The binder covers a patch of bacterial dihydrofolate reductase where helices and loops meet, a surface that mixes hydrophobic side chains with several lysines, a histidine and an aspartate.

Target sequence: MRKISVIAAMSKNNVIGIDNTLPWHISDDLKRFKKLTINHPIIMGRKTFDSIGKPLKDRQNIVISRNRDLTINGVTIVNSLEEAINITSDQPNIFIIGGEQIYEMAMPIATHLYLTEVSLFIDGDAFFPKYRKDEWVVAESVPGKTVDNIDYCFVDLIKKTTRL

Starting minibinder, 84 residues: MTLLELLKLFKEEMKDEEHPGFELYDFVYEKLMDAGESPENVKKVKEELMKFMKSSGLYNGFGDKEEDFAKIDEEIKKLEEEEQ

The predicted pose of the binder on its target:
């Protein structure tokens, strides 16, 4: 079956943003994001697109918006996550890249999580949704440290096969 | 070392970098550390750099070479004007 992947970076208290920005800069996380997502569809909410500011190269940029009249050069506009998934049904791997509401909608159907767990506590205004960790298997865990001594960990998780 | 000097040095040494936004923060920090800069100056330049990177969008790392260097050039010009 195809991969429906969620990619996100979060603090120890699950913060993913403050005022539409990341509260950290991690060079290796940016490189990982590009490596994982290049040549695959990326699906995001309007606020996340506005924060990025332009379509990312070499990826189909899909933005979820209730405004059906919205047109943005280089971007595919859909009005729901279901529509985003349907129009990418021929793609072996797709990436949900945020924000908070889009992550919440994606978690029930996600097959893979590519998380960056940053060892900071941040007073932020956007959060990664809580999820049942016993439903997931850690496929890989790679610790890292920034040049200014911030610890982080790349954690790849795969959804457990439903039994019964 | 000042942010202005470090941006000029980055532009010279990293001119062929495909993704300047991925590399700028670490480059500045490492240059300050290698130069033996005081903790006070490291903090000052780090804060100035982060302010620039966030306001310009370099912080996200999503720009390409041409876009990122254009933003760096704009900041260099701004800082040069402030020194006058």
């Amino acid at each position: 079956m195809r991969k429906i992947s969620v990619i996100a970076a979060m603090s120890k208290n699950n913060v993913i943003g403050i005022d539409n920005t990341l509260p950290w800069h991690i060079s290796d996380d940016l490189k990982r994001f590009k490596k994982l997502t290049i040549n695959h569809p990326i699906i995001m909410g309007r606020k996340t697109f506005d924060s990025i500011g332009k379509p990312l190269k070499d990826r189909q940029n899909i933005v979820i918006s209730r405004n059906r009249d919205l047109t943005i050069n280089g971007v595919t506009i859909v009005n729901s996550l279901e529509e985003a998934i349907n129009i990418t049904s021929d793609q072996p791997n797709i990436f949900i890249i945020g924000g908070e509401q889009i992550y919440e909608m994606a978690m029930p159907i996600a097959t893979h999580l590519y998380l960056t767990e940053v060892s900071l506590f941040i007073d932020g205004d956007a959060f990664f949704p809580k999820y049942r960790k016993d439903e997931w298997v850690v496929a890989e865990s790679v610790p890292g440290k920034t040049v200014d001594n911030i610890d982080y960990c790349f954690v790849d998780l795969i959804k457990k096969t439903t039994r019964l | 070392m000042t942010l202005l000097e470090l941006l000029k040095l980055f532009k010279e040494e990293m001119k062929d970098e495909e993704h300047p936004g991925f590399e700028l923060y670490d480059f500045v920090y490492e240059k300050l550390m290698d130069a033996g800069e005081s903790p006070e100056n490291v903090k000052k330049v780090k804060e100035e750099l982060m302010k620039f990177m966030k306001s310009s969008g370099l912080y996200n790392g999503f720009g390409d070479k041409e876009e990122d260097f254009a933003k760096i050039d704009e900041e260099i010009k701004k800082l040069e004007e402030e020194e006058q």

All structures and outcomes here are computed predictions, and none is measured. Substitutions are always in the binder, and each mutant is made from, and compared with, the best design so far.

In Y25A/M53W/E67D, the binder gives up Tyr25, which lies against target His25 and hydrogen-bonds to target Asp148; Met53, also against that histidine; and Glu67, paired with target Lys54. Would this mutant outcompete the starting design for the target?

Result: No, it is predicted to lose. Binder Ala25 still touches the histidine but no longer reaches the aspartate, while Trp53 and Asp67 keep their predecessors' partners. The missing ring is a likely cause, though the bulky tryptophan may contribute.

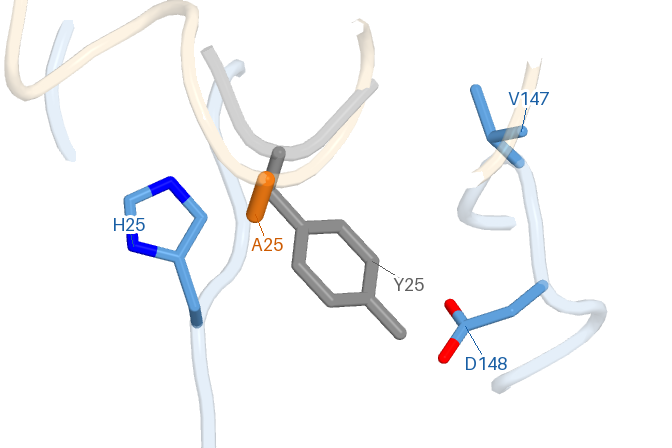
Y25A beside target His25, Val147 and Asp148, with the old side chain gray, the new one orange and target residues blue. Throughout, dashed lines are the polar contacts of just the one model drawn; only those that persist from model to model count as bonds in the text.

Binder His19 hydrogen-bonds to target Lys34, binder Glu23 forms a salt bridge with target Lys31, and binder Met53 rests on target His25. Does binding survive H19M/E23L/M53E intact?

Result: No, it is predicted to weaken. Binder Met19 shifts to target Lys31, and the new Leu23 and Glu53 only graze their partners. Removing polar partners from two target lysines probably accounts for part of the loss.

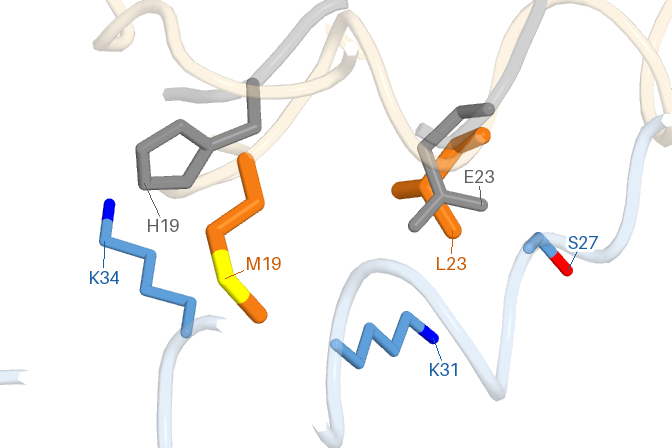
H19M and E23L with target Ser27, Lys31 and Lys34.

H19D/V28I/M33I replaces the histidine bonded to target Lys34 and two residues of binder helix 2 that make no lasting target contact. Does it reduce the binder's affinity?

Result: No, it raises the predicted affinity, and this mutant becomes the best design so far. Binder Asp19 forms a salt bridge from its loop to target Lys34. Charge pairing is a plausible reason, although the two isoleucines, still without steady contacts, could help by altering the binder's own packing.

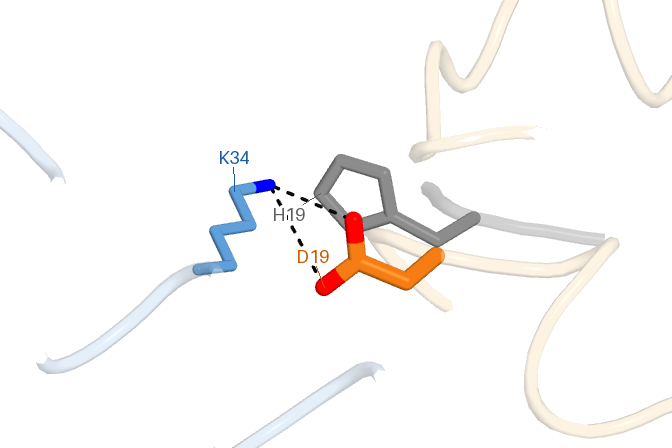
H19D with target Lys34.

Binder Lys46, in helix 3, only brushes target Asp148 at this stage, while binder loop residue Tyr59 lies against target Trp24 and His25 and hydrogen-bonds to the latter. Is K46N/Y59V deleterious to binding?

Result: No, it is predicted to be about neutral, and it is not carried forward. Binder Asn46 has no stable contact, and Val59 just skims target His25 and Leu30. The contacts do not explain why losing the tyrosine costs so little.

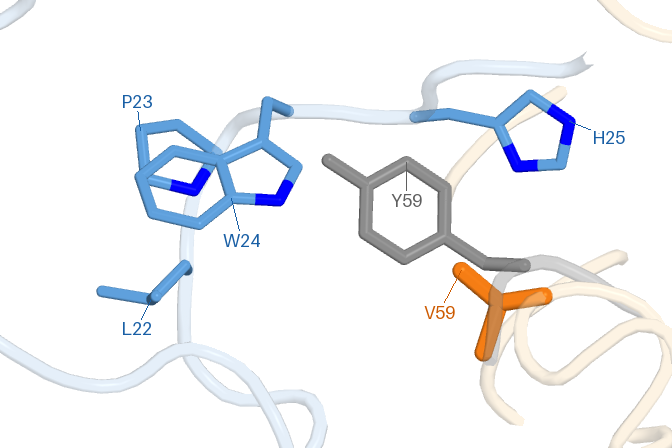
Y59V with target Leu22, Pro23, Trp24 and His25.

Binder Phe22, in helix 2, nestles against target Leu30, Lys31 and Lys34. Binder Asp26 touches target Val147, and binder Asp64 pairs with target Lys57. Does F22Y/D26G/D64E leave the target bound more firmly?

Result: No, far less firmly, by prediction. Binder Tyr22 loses target Lys34, Gly26 hardly reaches the valine, and Glu64 touches its lysine without a salt bridge. Glycine may also destabilize helix 2, so several costs could be adding up.

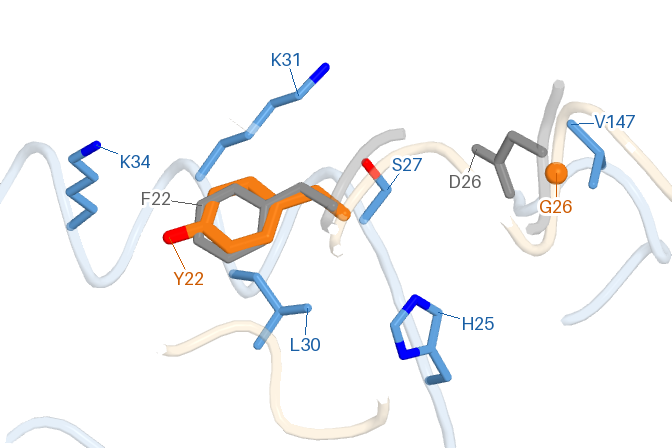
F22Y and D26G with target His25, Ser27, Leu30, Lys31, Lys34 and Val147.

Binder Tyr25 contacts target His25, Val147 and Asp148, hydrogen-bonding to the last. Binder Phe62 reaches from a loop to the hydrophobic target residues Phe33, Ile52 and Leu56. Would the Y25F/F62E mutant outcompete the best design so far?

Result: Yes, it is predicted to, and both substitutions are kept. Binder Phe25 retains all three neighbors without the hydrogen bond. Binder Glu62 lies against target Lys34 and Leu56 and forms a salt bridge with target Arg59. Elsewhere, binder Asp26, Met50 and Lys54 gain contacts, while Asp19 loses its bridge. An acid plausibly suits this basic rim of the hydrophobic patch, but neither substitution is tested alone.

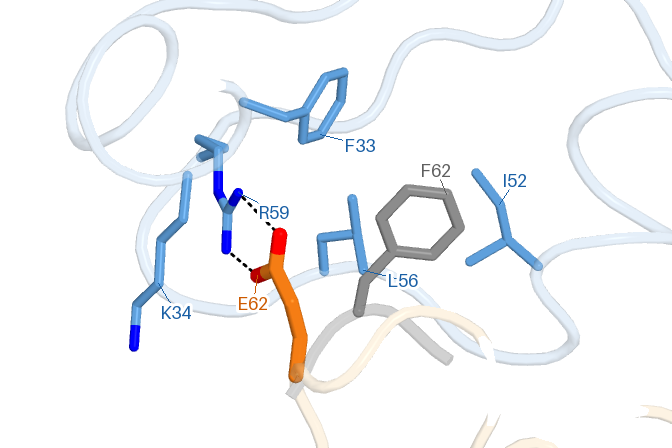
F62E with target Phe33, Lys34, Ile52, Leu56 and Arg59.

E23K/F25L/E62Y replaces the glutamates paired with target Lys31 and Arg59, along with the ring spanning target His25, Val147 and Asp148. Does binding come through intact?

Result: No, modelled binding weakens. Binder Lys23 puts a positive charge beside target Lys31, and binder Leu25 reaches only the histidine. Binder Tyr62 contacts target Ile52 and Leu56 but cannot supply the salt bridge. Repulsion and reduced packing probably outweigh the new contacts.

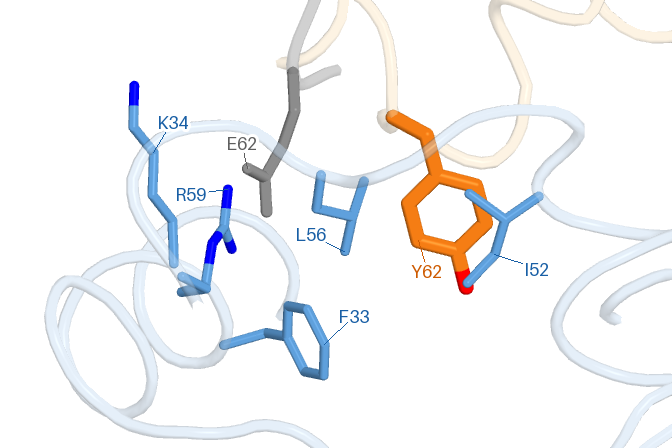
E62Y with target Phe33, Lys34, Ile52, Leu56 and Arg59.

Binder Asp26 hydrogen-bonds to target Ser27 and touches target Val147, binder Tyr29 covers target Val147 and Asp148, and binder Glu62 pairs with target Arg59. Does D26Y/Y29L/E62Q reduce affinity?

Result: Yes, predicted affinity falls sharply. Binder Tyr26 makes wider contact but loses the hydrogen bond, Leu29 loses the valine, and Gln62 holds the arginine by a hydrogen bond in place of a salt bridge. A poorer fit along helix 2 may compound the loss of charge pairing.

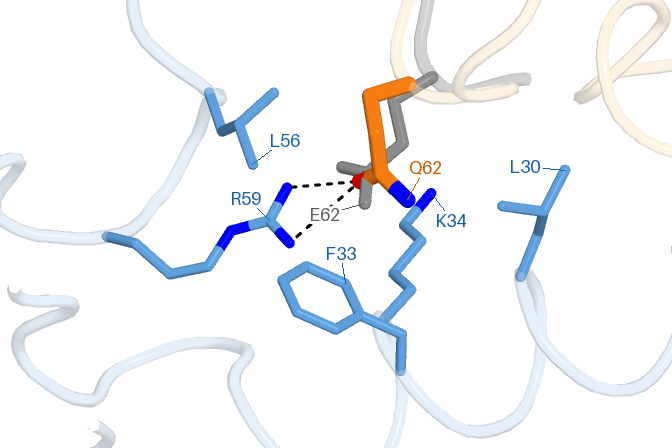
E62Q with target Leu30, Phe33, Lys34, Leu56 and Arg59.

Binder Phe22 sits against target Leu30, Lys31 and Lys34, with a backbone hydrogen bond to target Ser27. In helix 3, binder Lys46 now forms a salt bridge with target Asp148, and binder Lys54 touches target Thr21. Is F22L/K46E/K54E deleterious?

Result: Yes, it is predicted to be strongly deleterious. Binder Leu22 loses target Ser27 and Lys34, binder Glu46 faces the aspartate with a like charge, and Glu54 makes no lasting contact. Repulsion and the missing ring are both credible causes.

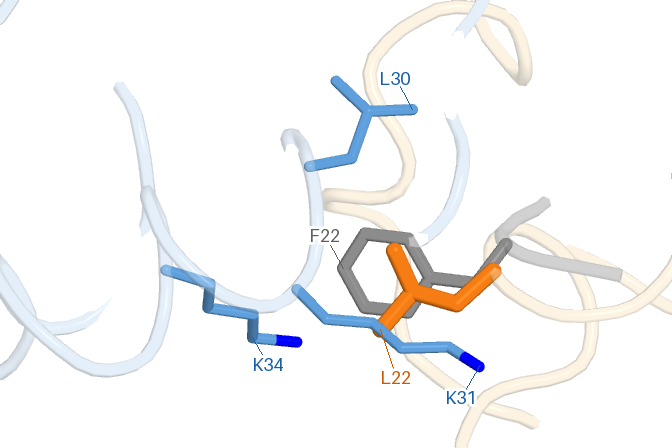
F22L with target Leu30, Lys31 and Lys34.

Binder Glu62 and Glu67 form salt bridges with target Arg59 and Lys54, respectively. Might E62Q/E67R leave the target more firmly bound than the best design so far does?

Result: No, the expected hold is less firm. Binder Gln62 merely grazes target Leu56, and binder Arg67, in helix 4, brings its positive charge next to target Lys54. Both bridges are gone, suggesting that this basic stretch of the target prefers acidic partners.

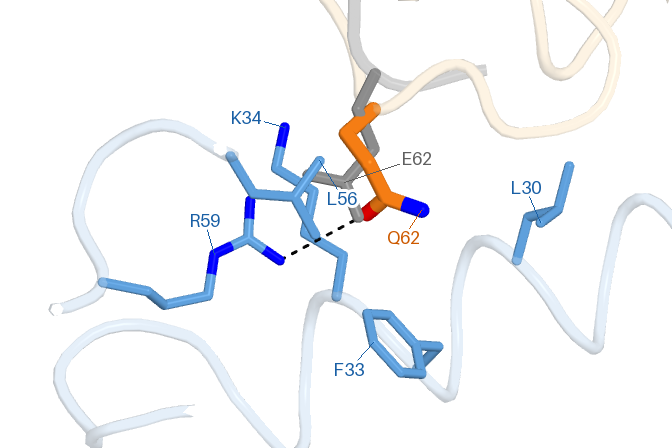
E62Q near target Leu30, Phe33, Lys34, Leu56 and Arg59.

Binder Tyr29 and Glu30 both touch target Val147, the tyrosine also meets target Asp148, and binder Met53 rests on target His25. Would Y29F/E30R/M53W outcompete the best design so far?

Result: No, it is expected to lose. All three positions keep their partners, and binder Trp53 adds target Leu30, yet binder Phe25, Met50 and Lys54 each lose a contact. The large indole may displace its neighbors, although the charge reversal or the lost hydroxyl could also matter.

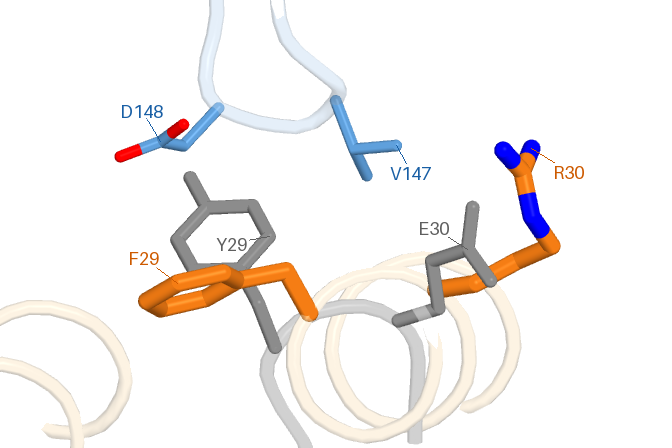
Y29F and E30R with target Val147 and Asp148.

M53A/K65A/E75K shortens the methionine resting on target His25 and changes two residues of binder helix 4 that have no steady target contact. Does binding survive intact?

Result: Yes, and it is predicted to improve, making this the best design so far. None of the new residues touches the target consistently. However, binder Lys46 adds packing against target Asp148, which binder Phe25 no longer reaches; binder Lys54 hydrogen-bonds to target Thr21; and binder Tyr59 meets target Leu22. A small residue at 53 may let helix 3 settle closer, but the helix 4 changes could contribute.

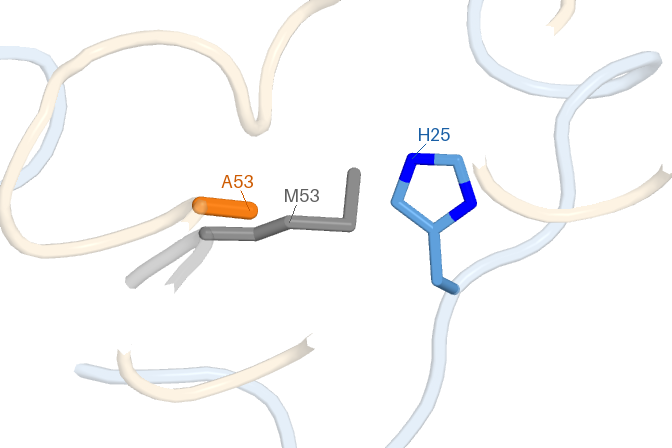
M53A with target His25.

Binder Glu23 pairs with target Lys31, while binder Tyr29 and Glu30 lie along the target loop bearing Val147 and Asp148. Does E23P/Y29W/E30A reduce affinity?

Result: Yes, computed affinity drops. Binder Pro23 loses the salt bridge, Ala30 scarcely reaches the valine, and Trp29 keeps the tyrosine's partners. Binder Met50 also loses target Trp24 and His25. The missing bridge is a likely cost, and proline may disturb the helix.

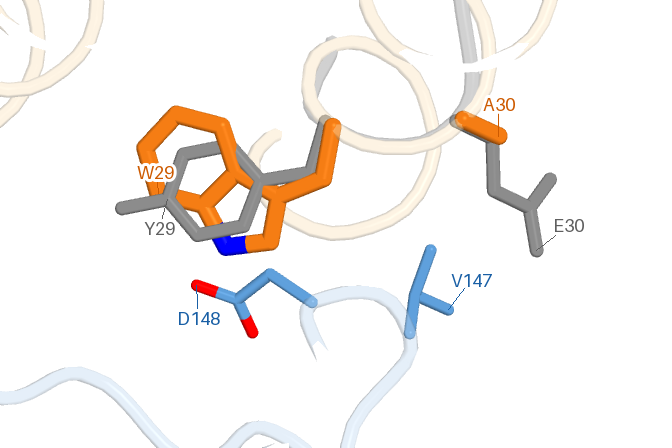
Y29W and E30A with target Val147 and Asp148.

Binder Glu30 touches target Val147, binder Lys46 pairs with target Asp148, and binder Asp64 now only brushes target Lys57. Is E30Y/K46Q/D64N deleterious to binding?

Result: Yes, severely so in the prediction. Binder Tyr30 and Asn64 make much the same contacts as before, while Gln46 offers the aspartate only a hydrogen bond. The lost salt bridge is the most visible suspect, though removing two acids near a lysine-rich surface may also hurt.

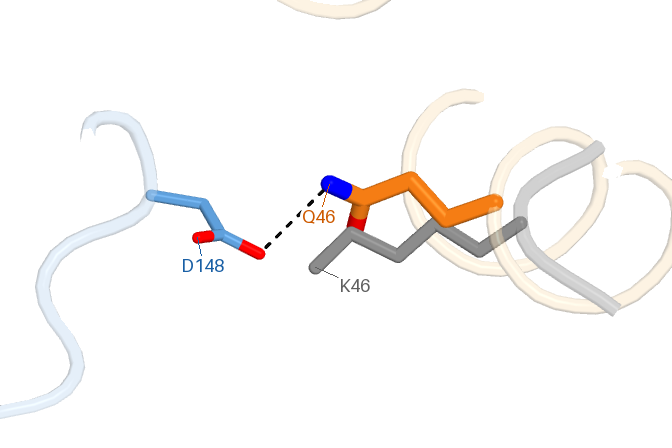
K46Q with target Asp148.

E30D/K46H shortens the acid beside target Val147 and replaces the lysine paired with target Asp148. Is the target then held more firmly?

Result: No, it is predicted to be held far less firmly. Binder Asp30 hardly meets the valine, and His46 leaves the aspartate to hydrogen-bond with the backbone of target Pro23. Histidine, shorter and mostly uncharged, probably cannot stand in for lysine. The earlier mutant containing K46N may have escaped this cost because its parent lacked the bridge.

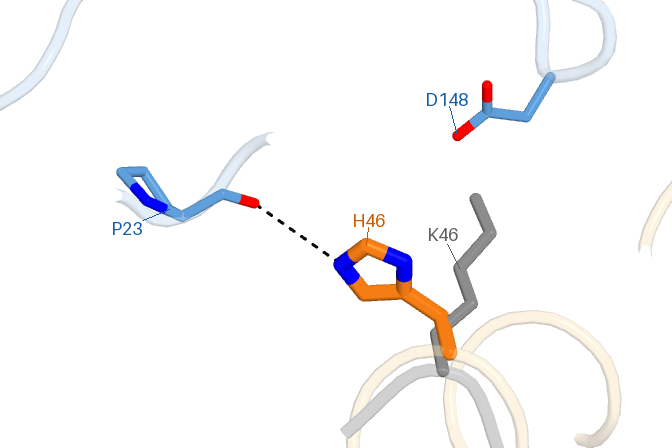
K46H with target Pro23 and Asp148.

Binder Tyr29 covers target Val147 and Asp148, binder Met50 lies on target Trp24 and His25, and binder Asn60 skims target Leu30, Ile52 and Leu56. Would Y29K/M50R/N60M outcompete the best design so far?

Result: No, it is predicted to lose. Binder Lys29 gains a salt bridge with target Asp148, and binder Met60 settles against target Leu30, Phe33, Ile52 and Leu56. But binder Arg50 leaves the two target rings, and binder Lys46 and Lys54 lose some contacts. Disturbing helix 3 may cost more than the additions provide.

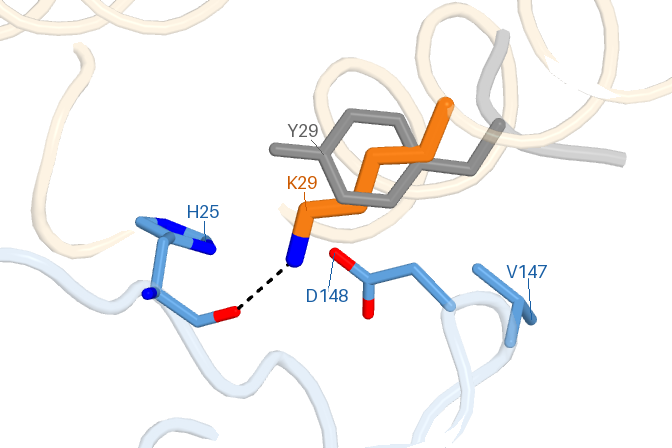
Y29K with target His25, Val147 and Asp148.

The best design overall carries H19D/Y25F/V28I/M33I/M53A/F62E/K65A/E75K. It is predicted to bind far better than the start, with a confidently modelled interface.

Its sequence: MTLLELLKLFKEEMKDEEDPGFELFDFIYEKLIDAGESPENVKKVKEELMKFAKSSGLYNGEGDAEEDFAKIDEKIKKLEEEEQ

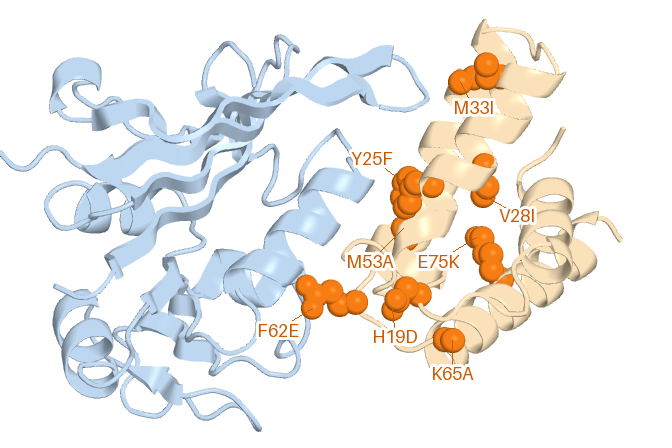
The whole final complex, with the target pale blue, the binder pale orange and side chains that differ from the start as orange spheres.

The predictions favor a binder that combines aromatic packing with matched charges, though every mutant changes several positions, so individual preferences remain inferences. On binder helix 2, they favor Phe22 against target Leu30, Lys31 and Lys34, an aromatic ring at binder position 25 against target His25, and binder Asp26, Tyr29 and Glu30 around target Val147. On helix 3, they favor binder Lys46 opposite target Asp148, binder Met50 on target Trp24 and His25, binder Lys54 beside target Thr21, and a small side chain at 53. Acids at binder positions 23, 62 and 67 suit target Lys31, Arg59 and Lys54, respectively.

The predictions disfavor like charges across these pairs, loss of an established bridge from binder Lys46, smaller nonaromatic residues at binder positions 22, 25 and 29, tryptophan at 53, and glycine or proline in helix 2.